Biochemist: How does the starting nanobody sit on its target, elongation factor P from Mycoplasmoides?

Target: MANFIPAKDLRSGHTIVWKNDLYQVLDHSFNKTAMRGGIVKCKIKNLKTGAIITQEFTGERLEQAVIDRVKANYSYESDNGYIFYNATTFDEIIIAKDLMNWEKNFLSDNLEVTISLYENRILGINLPETVSVLVVEAEDAVKGDTATALTKKAWLESGLEVIVPQFIKSGEVINVSTVDGKYKSR

Nanobody: QVQLVESGGGLVQAGGSLRLSCAASGFIDRIRVLWWYRQAPGKEREWVAAITSRNGRTWYADSVKGRFTISRDNAKNTVYLQMNSLKPEDTAVYYCNVAADDPGRGLVNYWGQGTQVTVSA

Co-folded model of the target and the binder:
Amino acid sequence: MANFIPAKDLRSGHTIVWKNDLYQVLDHSFNKTAMRGGIVKCKIKNLKTGAIITQEFTGERLEQAVIDRVKANYSYESDNGYIFYNATTFDEIIIAKDLMNWEKNFLSDNLEVTISLYENRILGINLPETVSVLVVEAEDAVKGDTATALTKKAWLESGLEVIVPQFIKSGEVINVSTVDGKYKSR
Amino acid sequence: QVQLVESGGGLVQAGGSLRLSCAASGFIDRIRVLWWYRQAPGKEREWVAAITSRNGRTWYADSVKGRFTISRDNAKNTVYLQMNSLKPEDTAVYYCNVAADDPGRGLVNYWGQGTQVTVSA
Repeated sequence: MANFIPAKDLRSGHTIVWKNDLYQVLDHSFNKTAMRGGIVKCKIKNLKTGAIITQEFTGERLEQAVIDRVKANYSYESDNGYIFYNATTFDEIIIAKDLMNWEKNFLSDNLEVTISLYENRILGINLPETVSVLVVEAEDAVKGDTATALTKKAWLESGLEVIVPQFIKSGEVINVSTVDGKYKSR
Repeated sequence: QVQLVESGGGLVQAGGSLRLSCAASGFIDRIRVLWWYRQAPGKEREWVAAITSRNGRTWYADSVKGRFTISRDNAKNTVYLQMNSLKPEDTAVYYCNVAADDPGRGLVNYWGQGTQVTVSA
């Protein structure tokens, strides 16, 4: 069902279909009254290209995109991308590898994520803020007096490097932030 | 459950080679990482090498880099440790260890019984 929104009602976070592309409204400013009808300036981001522009609208009604957010569970990596299954319908969802450069570091079997869709097009994936990950290798702990060395390097199943406390060992499960990749707890 | 059986150990002269095998059975599709460890008499168990199931990435302890190679044969559900240029200090019981997603239990470590490697001078 198509929804239309007057440009004057656009706010940060709205998604619109404009010139055949999806744009997210980042900022809404300058609702000034001009000669007739106000001029609305919006900073909008093309969700396909990432380009950010400032666009003026005068009295226009714009198609608002209805974004579906579905829960899905990660299953495995294939040649065609990362395979997820809808948590309710069990429909397969494939996310292309080039969309997963950061997120691939945190995937594990059955990890529940939220996938944003517009019609059948995948817009993005949201990971849990913190995930449990397996440490494959950790640097040896510093023995004796360690007054200056409180942390060391470790590497996850994905190959991602994480700075961890000296007591972390290979084979342990740790909690890391999916936002910045930092160690949170054991 | 996962069961692990090591084999291929034995007595070898310094400079020689051995290939250890770790045969896995049970929930083998759920194995995420396989490690080789070794333990010499009177010493702590030490990590030797690792291989991930997802992407085949490998890691080696500094003491064995360039001499040991970890590999897998998915058709046989077996991971190998090829040990070349063996030294007397490589003498130990060698263990394989896996982390696997066990249904209903989460991530669980399983250990083999070990295989003896003895390197004579």

Structural biologist: All structures and outcomes here are a model's predictions, and real binding may differ. Numbering is sequential, not an antibody scheme. In CDR1, R32 forms a salt bridge with target E157, V33 lies against target L134, V136 and E157, and W35 hydrogen-bonds to V136's backbone. Framework W47 and CDR2's W59 meet target E137.

Biochemist: What does T52V+R57L+L107V+N109E do to the nanobody?

Structural biologist: In CDR2, T52 touches target V136 and R57 target G159. In CDR3, L107 touches target L134, while N109 has no steady partner. Predicted binding is reduced, so the start remains our template, the best design so far. The variant has no reliable placement, leaving the cause unclear.

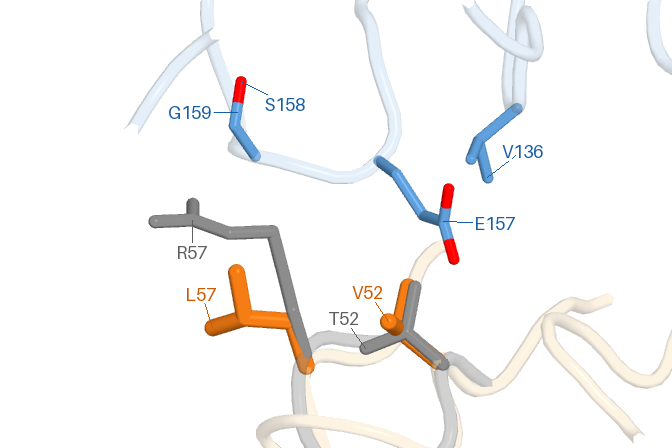
T52V+R57L overlaid on the earlier pose near target V136 and G159, with old side chains gray, new ones orange and target residues blue. In every panel, a dashed line is a polar contact in that particular model; the text follows the consensus of the predictions, so the two can differ.

Biochemist: And R105Y+N109S?

Structural biologist: Neither CDR3 residue steadily touches the target. The variant scores above the template and replaces it. The new residues also lack steady partners, so contacts don't explain the gain.

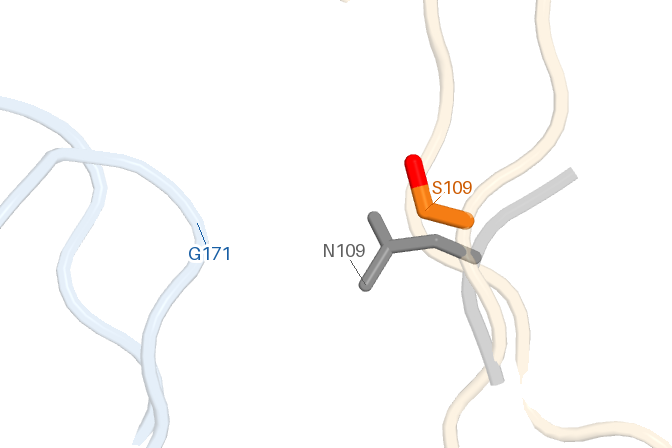
N109S beside target G171.

Biochemist: What about T52V alone?

Structural biologist: In this template, T52 rests against target E157. The mutation is expected to help and is kept. Valine reaches both V136 and E157, and binder W35 gains contact with target L134. Replacing a hydroxyl with a methyl probably suits the nonpolar surface at V136.

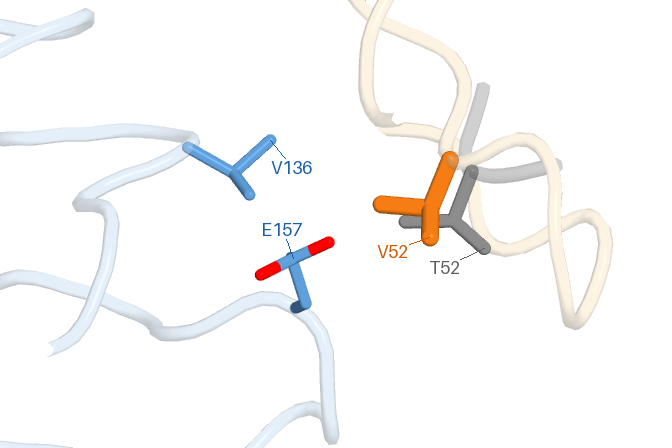
T52V with target V136 and E157.

Biochemist: G106R+L107I?

Structural biologist: G106 has no steady contact, and L107 meets target L134. Predicted binding is essentially unchanged, so the template stays. Arginine finds no partner, while isoleucine touches target L134 and V173, but binder W35 loses L134. Those changes may cancel.

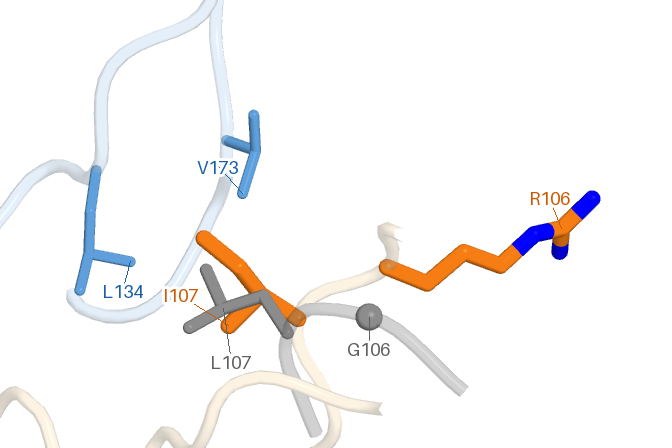
G106R+L107I with target L134 and V173.

Biochemist: How about D29R+R57L+A100G+G106R?

Structural biologist: CDR1's D29 and CDR3's A100 and G106 lack steady contacts. R57 lies against target S158 and G159, hydrogen-bonding to S158's backbone. This variant is predicted to bind more tightly and becomes the template. R29 forms a salt bridge with target D109, binder Y105 now reaches target D109 and N110, and L57 only grazes target E157 through G159. Reversing the charge near D109 plausibly helps, though no mutation is isolated.

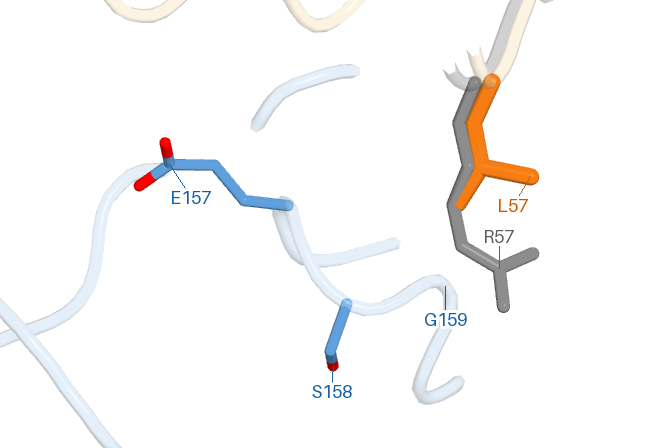
R57L with target E157, S158 and G159.

Biochemist: What does R32Y do?

Structural biologist: R32 lies along target E157 and pairs with its charge. The variant is far less likely to bind, by the model, and is dropped. No dependable pose emerges. Tyrosine cannot replace the positive charge, suggesting that this salt bridge is an anchor.

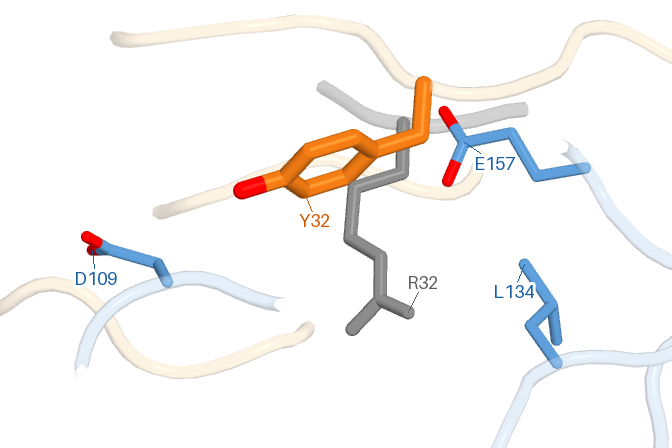
R32Y with target D109, L134 and E157.

Biochemist: And V33I+N55L+L57A+L107D?

Structural biologist: V33 contacts target L134, V136 and E157, and CDR2's N55 hydrogen-bonds to E157's backbone. L57 skims the target, and L107 meets L134. Predicted binding is sharply reduced, so the template stands. The pose is uncertain, but aspartate beside nonpolar L134 could be costly, as could losing the hydrogen bond.

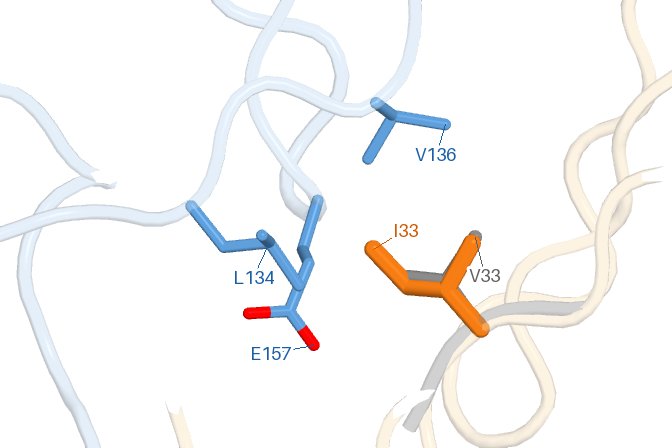
V33I overlaid on the earlier pose, with target L134, V136 and E157.

Biochemist: V52M+R54Y+L57Y+Y105T?

Structural biologist: V52 sits against target V136 and E157, and Y105 against target D109 and N110. CDR2's R54 and L57 brush the target around E157 and S158. The variant scores far below the template and is set aside. It cannot be placed reliably; bulkier CDR2 residues might crowd the interface.

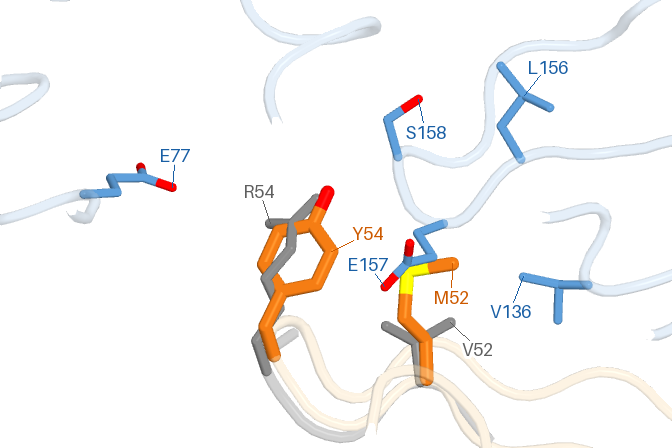
V52M+R54Y overlaid on the earlier pose, with target E77, V136 and E157.

Biochemist: What about R32L+V33L+L57F+Y105F?

Structural biologist: R32 and V33 both engage target E157, L57 grazes it, and Y105 meets target D109 and N110. These mutations are expected to hurt greatly and are not kept. No clear pose results. Losing R32's charge is a likely contributor, given R32Y.

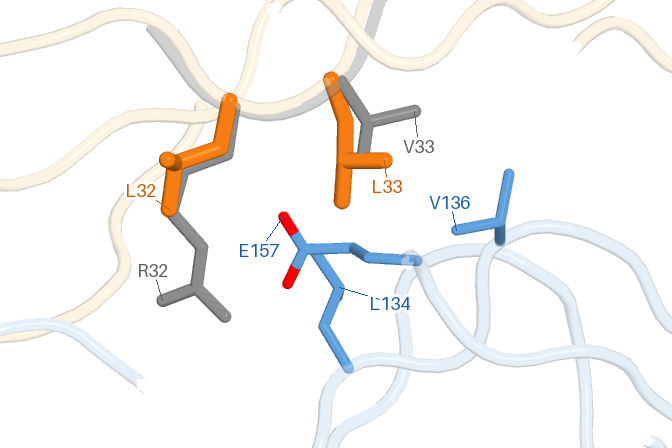
R32L+V33L overlaid on the earlier pose, with target L134, V136 and E157.

Biochemist: And R32Y+R54Y+L57Q+D101L?

Structural biologist: R32 pairs with target E157, R54 and L57 touch lightly nearby, and CDR3's D101 sits near the like-charged target D109. Predicted binding is greatly reduced, and the template stays. The placement is unreliable. Any relief of repulsion apparently cannot offset the other changes, including R32Y.

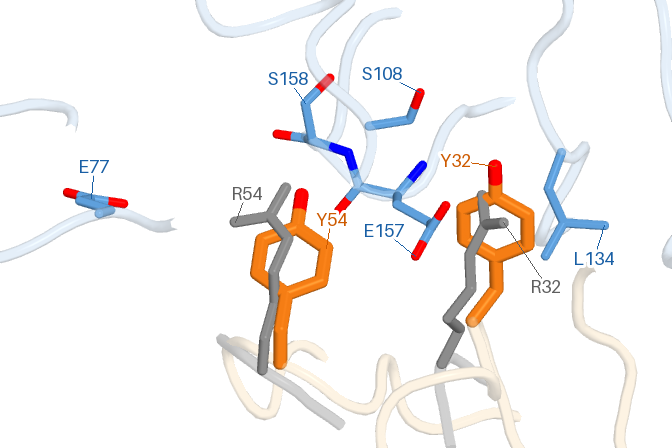
R32Y+R54Y overlaid on the earlier pose, with target E77, L134 and E157.

Biochemist: R29S+S109E?

Structural biologist: R29 pairs with target D109, while the binder's S109 has no steady contact. The variant is predicted to bind much more weakly and is dropped. Neither new residue finds a partner, and the pose shifts: binder R32 loses its packing against E157, and Y105 leaves target D109 and N110. The lost bridge may matter, as may adding negative charge against an acidic site.

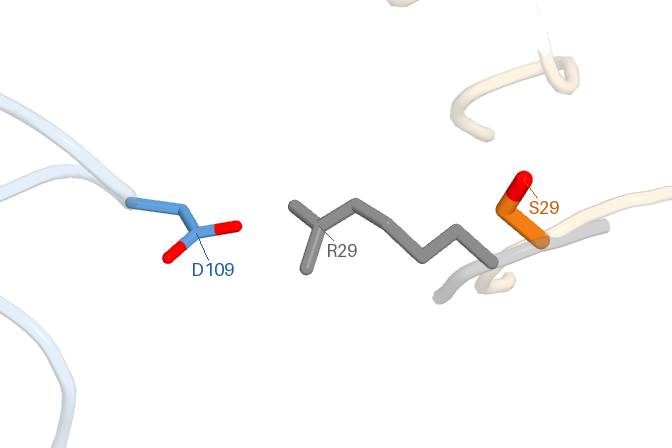
R29S with target D109.

Biochemist: How does V33N+W59F fare?

Structural biologist: V33 touches target L134, V136 and E157, while W59 spans target V136, E137 and W155. The pair scores far below the template, which stays. Without a trustworthy pose, I can only suspect that polar asparagine suits the nonpolar patch poorly, or that the smaller ring fits less well.

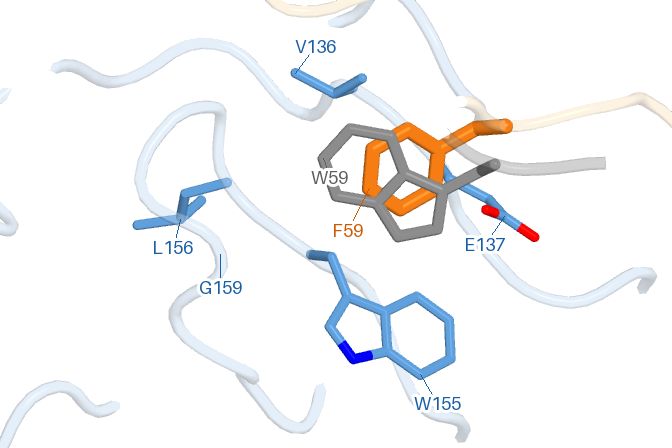
W59F with target V136, E137 and W155.

Biochemist: V33I+D101R?

Structural biologist: V33 occupies that same patch, and D101 lies near target D109. The model makes this variant far less likely to bind, so it is not kept. Its placement is unresolved. The charge reversal looks sensible on paper, so position 33 may lack room for isoleucine, but either mutation could be responsible.

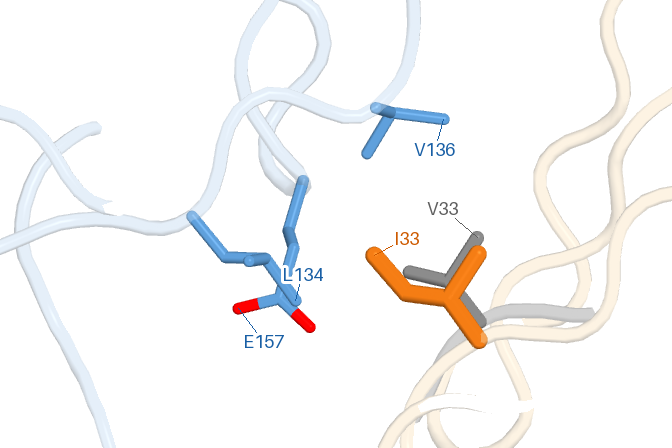
V33I with target L134, V136 and E157.

Biochemist: And N55H+L107W?

Structural biologist: N55 hydrogen-bonds to target E157's backbone, and L107 rests on target L134. The pair is expected to hurt badly, leaving the template in place. No convincing pose appears. Histidine may lose the bond, or tryptophan may be too large.

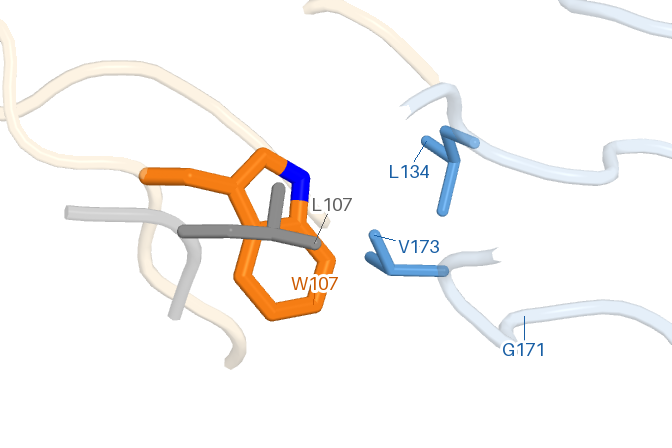
L107W with target L134, G171 and V173.

Biochemist: What about R29H+L57I+W59R+Y105S?

Structural biologist: R29 and Y105 engage target D109, L57 skims the target around S158, and W59 covers target V136, E137 and W155. Predicted binding is about unchanged, so the template stays. H29 loses the salt bridge and I57 remains peripheral, but R59 bridges to E137 while still touching W155, and S105 hydrogen-bonds to D109. Binder Y37 and W47 also gain contact with target S170. These gains plausibly offset the losses.

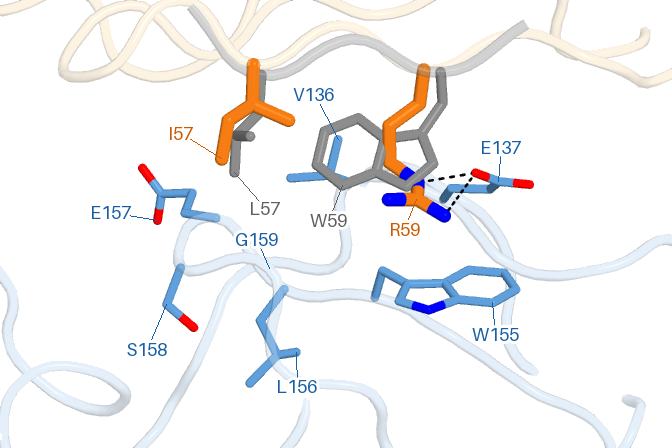
L57I+W59R with target E137, W155, E157 and S158.

Biochemist: Which design comes out best overall?

Structural biologist: The one carrying D29R+T52V+R57L+A100G+R105Y+G106R+N109S. It scores far above the start, with moderate confidence in its predicted interface.

Final design: QVQLVESGGGLVQAGGSLRLSCAASGFIRRIRVLWWYRQAPGKEREWVAAIVSRNGLTWYADSVKGRFTISRDNAKNTVYLQMNSLKPEDTAVYYCNVAGDDPGYRLVSYWGQGTQVTVSA

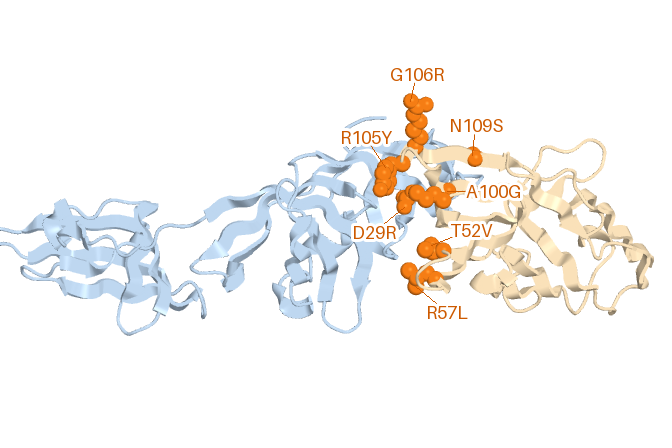
The final complex, target pale blue and binder pale orange, with side chains that differ from the start as orange spheres.

Biochemist: So what does this target want from a binder?

Structural biologist: The predictions favor nonpolar contact with target L134 and V136, flanked by positive charges facing acidic residues. On the binder, that means valines at 33 and 52, tryptophan at 35, leucine or isoleucine at 107, and arginine at 32 for target E157. Single mutations support only R32 and V52 directly. Binder N55 adds a backbone hydrogen bond, W47 and W59 cover target E137, and R29 and Y105 engage target D109, although a combination including R59 and S105 does about as well.

The predictions disfavor removing R32's charge. Less certainly, since these changes come only in combinations, they disfavor replacing V33, crowding positions 52 and 54, putting a charged or very large residue at 107, and placing glutamate at binder position 109.